The target is the WxL domain-containing protein from Enterococcus: MKLTHKLCGAALVAVAGVALAAPNTTKADTMNGKGHIGFTESTGIQTMTDNSTSKDSSGDTGTGSEITSNSTLTITDPGEFGIISVSPLEFKTHSVLSASQETFTADLYDNGGNKMANFVTYTDKRAENVRATHKLSAKLIQQFQTTSGTQLNGAKITYNNVWVNDYANAVQPSSILNNVTVELNQPSVFINNTKGTTNAGYGQHDVKFGETAGSANADKSVTLDIPKAQNPSVIAGDYNGVVEWTLSETL

The starting nanobody, numbered sequentially along its chain: QVQLVESGGGLVQPGGSLRLSCAASGFTDSVLVTGWFRQDPGKEREFVAALFEIFGSTAYADSVKGRFTISRDNAKNTLYLQMNNPKPEDTAVYYCARGSDLPGWTKAEYYDYWGQGTQVTVSS

Predicted structure:
Amino acid sequence: MKLTHKLCGAALVAVAGVALAAPNTTKADTMNGKGHIGFTESTGIQTMTDNSTSKDSSGDTGTGSEITSNSTLTITDPGEFGIISVSPLEFKTHSVLSASQETFTADLYDNGGNKMANFVTYTDKRAENVRATHKLSAKLIQQFQTTSGTQLNGAKITYNNVWVNDYANAVQPSSILNNVTVELNQPSVFINNTKGTTNAGYGQHDVKFGETAGSANADKSVTLDIPKAQNPSVIAGDYNGVVEWTLSETL
Amino acid sequence: QVQLVESGGGLVQPGGSLRLSCAASGFTDSVLVTGWFRQDPGKEREFVAALFEIFGSTAYADSVKGRFTISRDNAKNTLYLQMNNPKPEDTAVYYCARGSDLPGWTKAEYYDYWGQGTQVTVSS
Repeated sequence: MKLTHKLCGAALVAVAGVALAAPNTTKADTMNGKGHIGFTESTGIQTMTDNSTSKDSSGDTGTGSEITSNSTLTITDPGEFGIISVSPLEFKTHSVLSASQETFTADLYDNGGNKMANFVTYTDKRAENVRATHKLSAKLIQQFQTTSGTQLNGAKITYNNVWVNDYANAVQPSSILNNVTVELNQPSVFINNTKGTTNAGYGQHDVKFGETAGSANADKSVTLDIPKAQNPSVIAGDYNGVVEWTLSETL
Repeated sequence: QVQLVESGGGLVQPGGSLRLSCAASGFTDSVLVTGWFRQDPGKEREFVAALFEIFGSTAYADSVKGRFTISRDNAKNTLYLQMNNPKPEDTAVYYCARGSDLPGWTKAEYYDYWGQGTQVTVSS
């Protein structure tokens, strides 16, 4: 009968070898945004790789909705603090002959047929004294590269016409930065919410790149710069980059 | 007079299909999320599916993923829940809901407007 406790209180003591997690003294939430640019061989074929319709005999210009970005969007529920969603950036497909062009613009995000500005949506519903240390930043953590590892050396993304659209009961963050360049392993700040007006930075926010619907600026507000000196001969392929967005409470 | 009205509930066999509808009227405010919840008597409302109006994307509870599909007909201002391959545990009163805030979309307390509900019964 006493051999039945050979199932070992010592094993239970080993379970009590509890590795206590270090306390989190700094809150941060991250979400990755994808970026894409394609290059194709120019062999005398005119391709409409952006899904623009060719003119047809009906005279219709094909102005219907066009899906040029990933319609499958990651949406996360971070509770009262964190990043909800980041639009993917689509810089479209170009001829390798156009690679002497150094600057490319991101397409608008396609919301089920409604073109809109690219965005980062986040929330902070914490108490004012805690929320006064929130910061939204971004860093390119994967250079634009093919699956074989061919990179667009020194490529960087610049975000222009940055503004914040607030939802119901939200209050504008105290500092919003514009003309922000994001490059490999270099964090750049977009929002720096500190003590300011009452309740500054409370609620849900869309950080948008360009003006609201109907603005011509939105289609020119996110650019990919590919330095020619570092990329003298761009090889055909699909190049994918990853931007890590971070909402943190540290300064 | 804002209103959400569910319809299409009833009896369905396991492995069959049923389509729920939610007609919306009287709304003038922006909508961020519309969703389906379900409830057994005496229990909390359980999240089923959401459509994020501002993003054009959807989310599902794990228990219904791959079997249920949320969709919208913008011309009719109507939200749908297509219930394929229903199981006895899907038996509940189904509610549509509308919210103006994204964080907490799996929790009923963050939705501002509710329909009256429609009964779905799955039996062998």

Every structure here is computed, and every verdict on binding comes from a prediction of the interface rather than a measurement.

The first step combines L32P, F52N and P103Y, and the variant is predicted to bind worse than the starting design. In the starting nanobody, L32 in CDR1 rests on the target's Y167, F52 in CDR2 on I75, and P103 in CDR3 on I84 and T123. The variant has no reliable pose. Disturbing nonpolar contacts in all three loops may be too much, and the starting design remains the current lead.

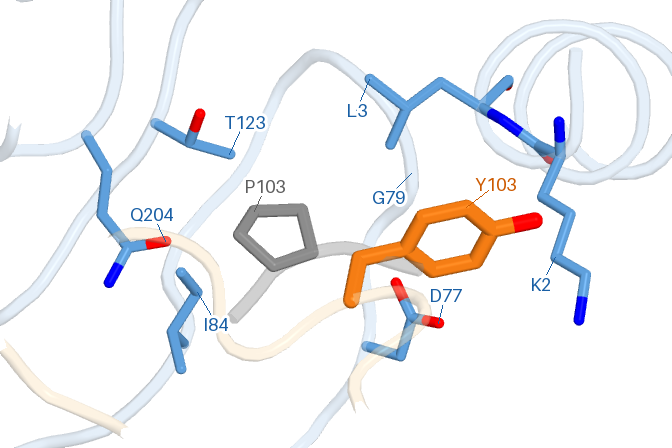
P103Y beside target residues including I84, T123 and Q204, with the old side chain gray, the new one orange and the target blue. Throughout, dashed lines are the polar contacts of just the one model drawn; the text counts only contacts that most of the models share.

With E53D, S57N and G104D, predicted affinity is lower. The binder's E53 and G104 use their backbones to hydrogen-bond to the target's N111 and D77, while S57 just grazes L73 and I75. No convincing placement emerges for the variant. An aspartate at 104 could repel D77, though this step cannot separate that from the other replacements.

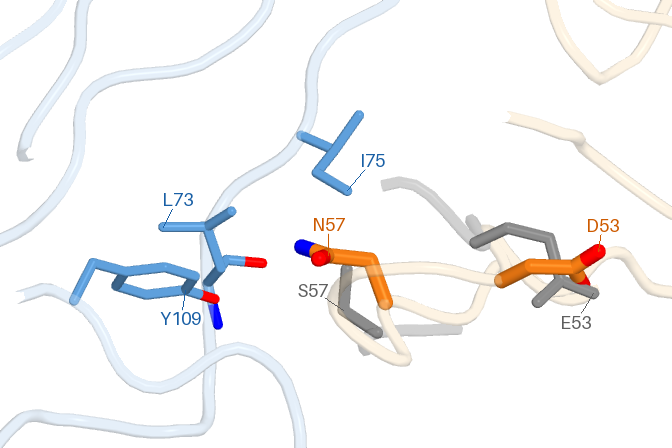
S57N and E53D laid onto the earlier design's pose, with target residues L73, I75 and Y109.

Next come L32A, D101E and W105F, which together score below the current lead. Alanine shortens the side chain that meets the target's Y167, glutamate lengthens the one forming a salt bridge with K125, and phenylalanine shrinks the ring lying along I75, T76 and D77. The chemistry is conservative, yet the complex cannot be modelled with confidence, which suggests that exact fit matters at one or more of these sites.

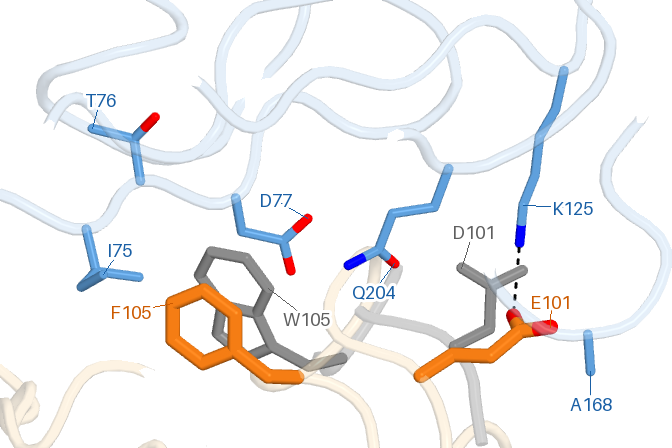
W105F and D101E with target residues including I75, T76, D77 and K125.

The combination of F52S, S57A and G104R is predicted to bind worse. It takes an aromatic ring off the target's I75, removes the hydroxyl at binder position 57 and puts a long side chain on a turn next to the target's D77. Arginine might complement that aspartate, but with the pose uncertain there is no evidence that it does.

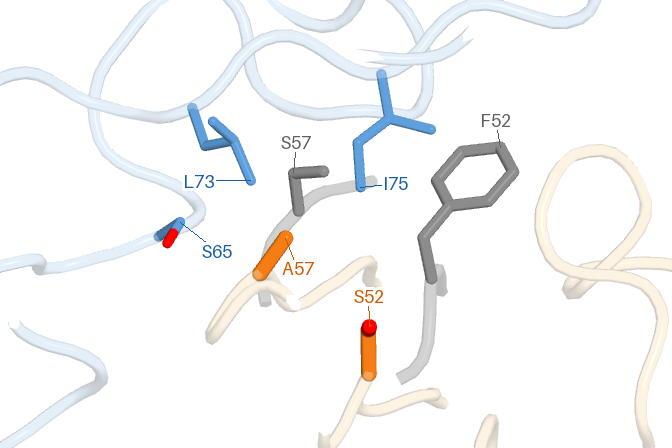
S57A and F52S near target residues S65, L73 and I75.

S57D, made alone, lowers predicted affinity. The serine has only glancing contact with the target's L73 and I75, yet replacing it leaves no dependable pose. A carboxylate is probably costly to accommodate beside those two hydrocarbon side chains.

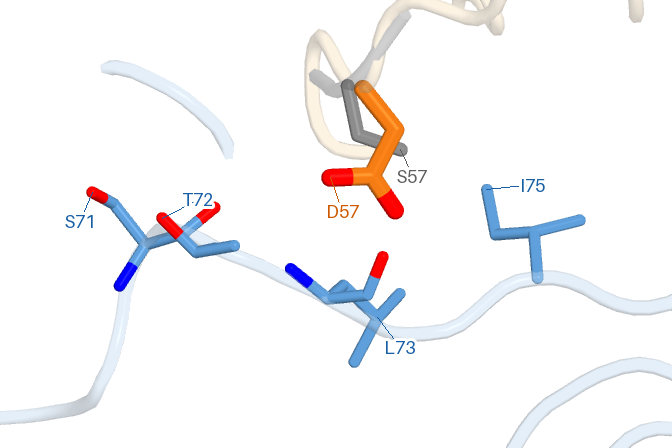
S57D laid onto the earlier design's pose, with target residues S71, T72, L73 and I75.

S57W, at the same position, also scores below the current lead. Tryptophan might seem a better partner for the target's L73 and I75, but the prediction again fails to settle. Taken with the aspartate result, this suggests a cramped site that prefers something small and uncharged.

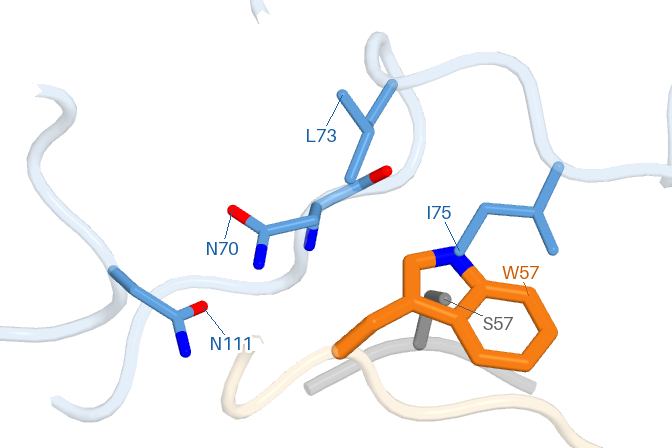
S57W among target residues N70, L73, I75 and N111.

Making I54R, F55W and D101W together leaves predicted affinity about level, and the replacements are not kept. The nanobody shifts on the target. Its R54 preserves the isoleucine's contact with Y167 and adds a backbone hydrogen bond to N111 and a salt bridge to D206, but comes close to the like charge of K208. W55 keeps the phenylalanine's contacts with L73, I75, S85, F119 and T121 and its backbone bond to Y109, and now also packs against I84 and Y109. W101 leans on K125 in place of the salt bridge. Gains and losses plausibly cancel.

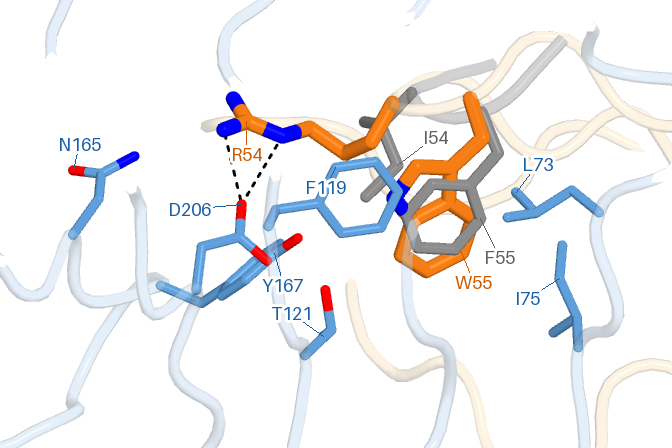
F55W and I54R with target residues including L73, I75, F119, T121, Y167 and D206.

A variant carrying L32I, F52I and T106I is predicted to bind worse. The original side chains meet the target's Y167, I75 and, lightly, D77, and the variant has no trustworthy pose. Isoleucine branches close to the backbone, so it may not reproduce the reach of leucine or the flat face of phenylalanine.

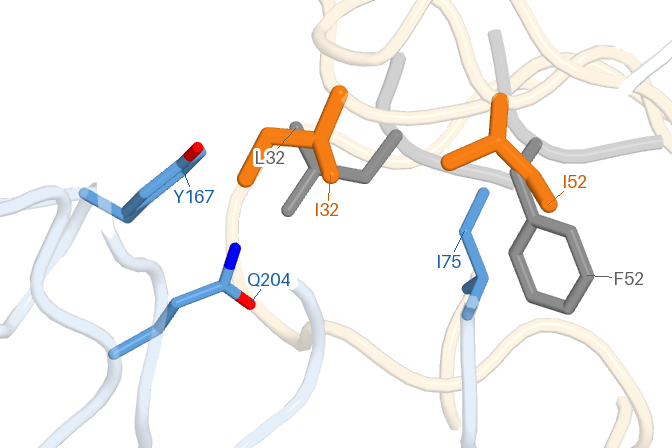
L32I and F52I with target residues I75, Y167 and Q204.

The single replacement L102I is predicted to bind better and becomes the current lead. Like the leucine, this CDR3 isoleucine sits against the target's I84 and Q204 and hydrogen-bonds to Q204 through its backbone. The pose shifts, but the unchanged partners do not explain the gain.

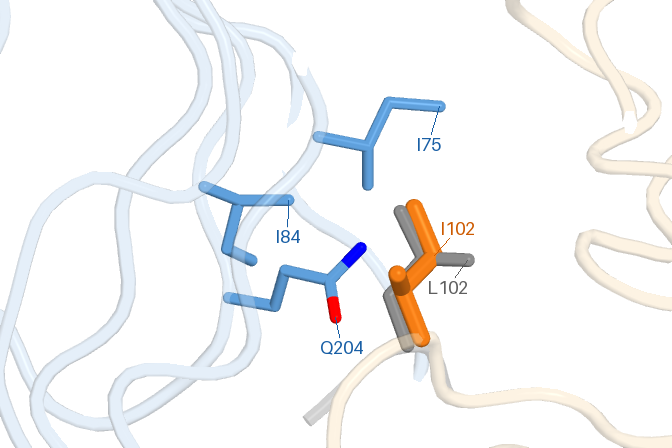
L102I beside target residues I75, I84 and Q204.

With F55G, S57F and D101T, predicted affinity is far lower, and no credible pose remains. Glycine strips away the ring that nestles among the target's L73, I75, S85, F119 and T121. Phenylalanine adds bulk at binder position 57, and threonine gives up the charge pairing with the target's K125. Emptying such a broad contact at 55 is a likely contributor, although all three could be costly.

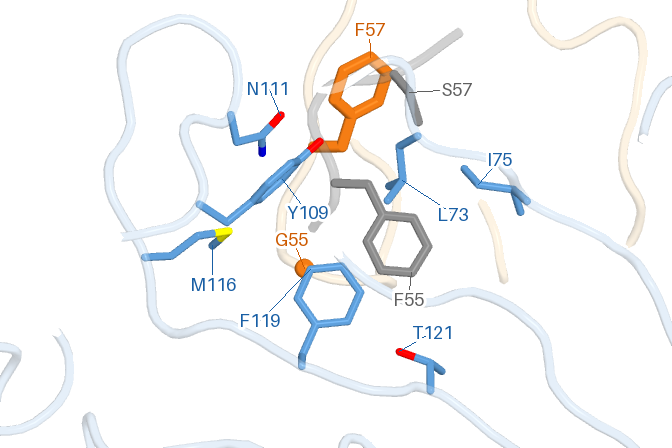
F55G and S57F with target residues including L73, I75, F119 and T121.

P103G scores about even with the current lead and is not adopted. The proline's contact with the target's I84 gives way to a hydrogen bond from the glycine backbone to Q204. Further along the binder loop, G104 loses its backbone bond to the target's D77, the backbones of W105 and T106 each gain one, and the W105 side chain bonds to the backbone of T76. The more flexible loop seems to trade packing for hydrogen bonds at little net change.

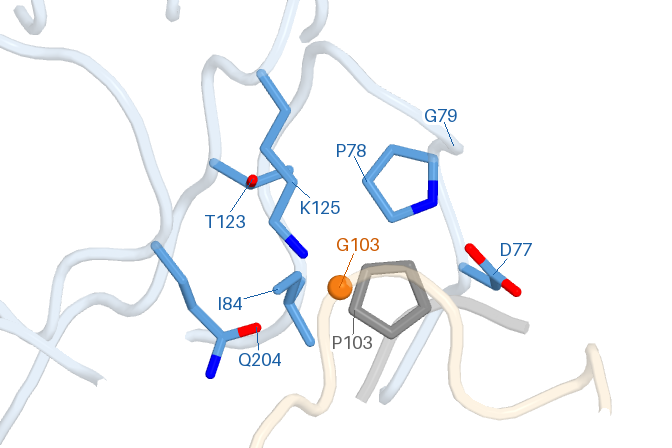
P103G with target residues including D77, G79, I84 and Q204.

The following step joins I102L, P103G and G104Q, and the result is predicted to bind far better, making it the current lead. The restored L102 holds on to the target's I84 and the backbone bond to Q204, while its other packing partner changes from Q204 to Y167. G103 gives up the proline's contact with I84 and pairs backbone to backbone with the target's G79. Q104 lies against G79 too, in place of the old bond to D77.

Elsewhere, the binder's S100 gains a backbone bond to Q204, and W105 gains bonds to D77 and the T76 backbone, while E53 loses its bond to N111. Since P103G alone is neutral, the benefit probably depends on how these neighbors reshape CDR3 together.

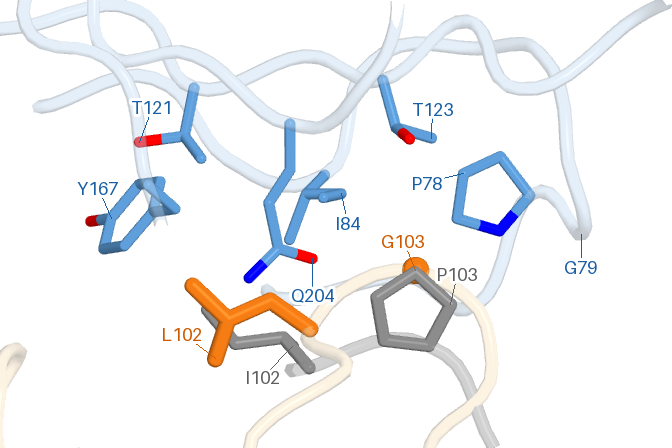
I102L and P103G with target residues including G79, I84, Y167 and Q204.

L32I, F52L and D101E put the next variant far below the current lead in predicted affinity. They alter the contacts with the target's Y167, I75 and K125, and the pose becomes uncertain. Hydrophobicity and charge are preserved, so shape and reach are the likelier problem, though no single replacement can be blamed.

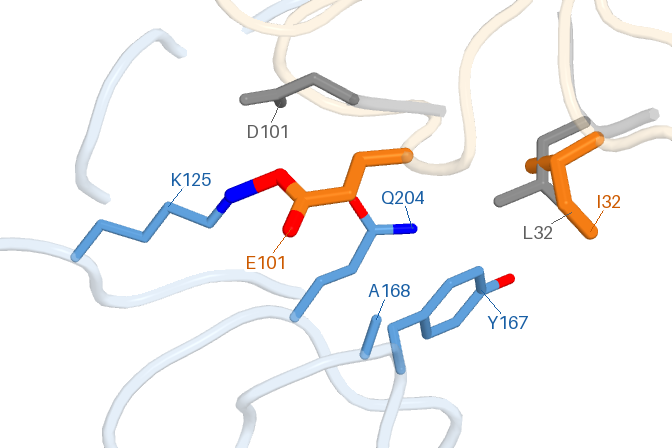
D101E and L32I with target residues K125, Y167, A168 and Q204.

The set T34M, G103P and Q104G is predicted to bind far worse, with no reliable placement. The binder's T34 has no stable contact with the target, while the other two replacements return CDR3 to its starting sequence, changing both residues that meet the target's G79. This fits the idea that the reshaped turn matters, although the methionine may contribute to the loss.

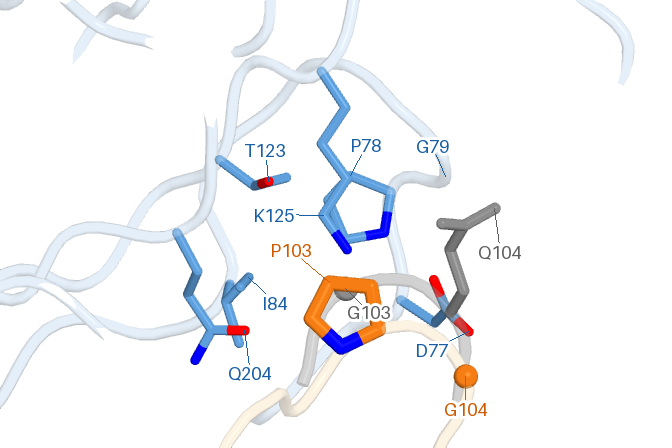
G103P and Q104G with target residues including D77, P78, G79 and I84.

With T58S, T106M and E109P, predicted affinity is higher, and the variant becomes the current lead. Binder positions 58 and 109 make no lasting target contact before or after. M106 retains the threonine's packing and backbone bond with the target's D77 but loses its side-chain hydrogen bond. These contacts do not account for the improvement. Proline might stiffen CDR3, or removing the glutamate might ease the approach to an acidic loop, but neither is tested alone.

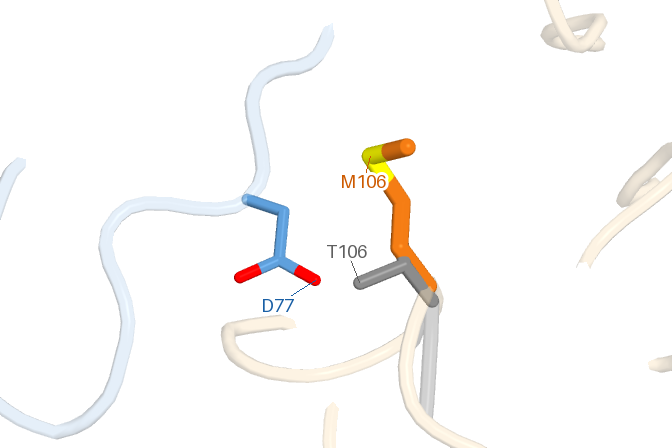
T106M beside the target's D77.

That variant is the best overall. It carries T58S, P103G, G104Q, T106M and E109P, has a confidently modelled interface and is predicted to bind far better than the start: QVQLVESGGGLVQPGGSLRLSCAASGFTDSVLVTGWFRQDPGKEREFVAALFEIFGSSAYADSVKGRFTISRDNAKNTLYLQMNNPKPEDTAVYYCARGSDLGQWMKAPYYDYWGQGTQVTVSS

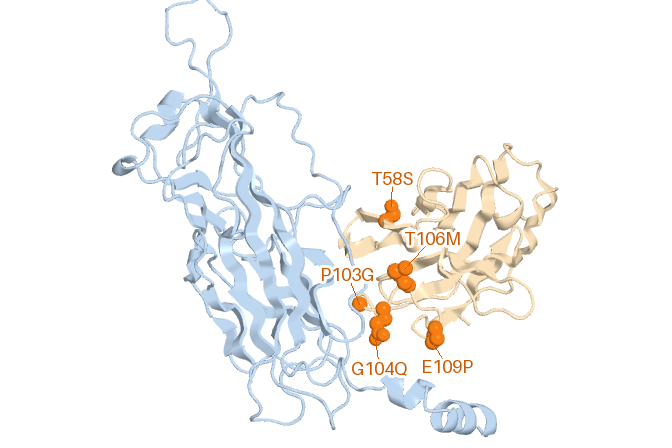
The whole final complex, with the target pale blue, the binder pale orange and the side chains that differ from the start as orange spheres.

Against this target, the predictions favor a nonpolar anchor in CDR2 paired with a CDR3 that follows the target loop from I75 to G79. Binder position 55 suits a large aromatic against the target's L73, I75, F119 and T121, supported by F52 on I75 and by L32 and I54 on Y167. Position 57 is best left as serine, which in the final model hydrogen-bonds to the L73 backbone.

In CDR3, the favored pattern is an aspartate at 101 facing the target's K125, a branched aliphatic residue at 102 on I84, glycine and glutamine at 103 and 104 against G79, and tryptophan at 105 along I75 to D77. The target's Q204 and D77 take hydrogen bonds from the binder backbone, and D77 also forms a salt bridge with the binder's K107.

The clearest things to avoid are negative charge or bulk at 57. Removing the ring at 55, replacing L32 or F52, lengthening D101 to glutamate and reverting the turn at 103 and 104 also look unfavorable in the predictions, though each is seen only alongside other replacements.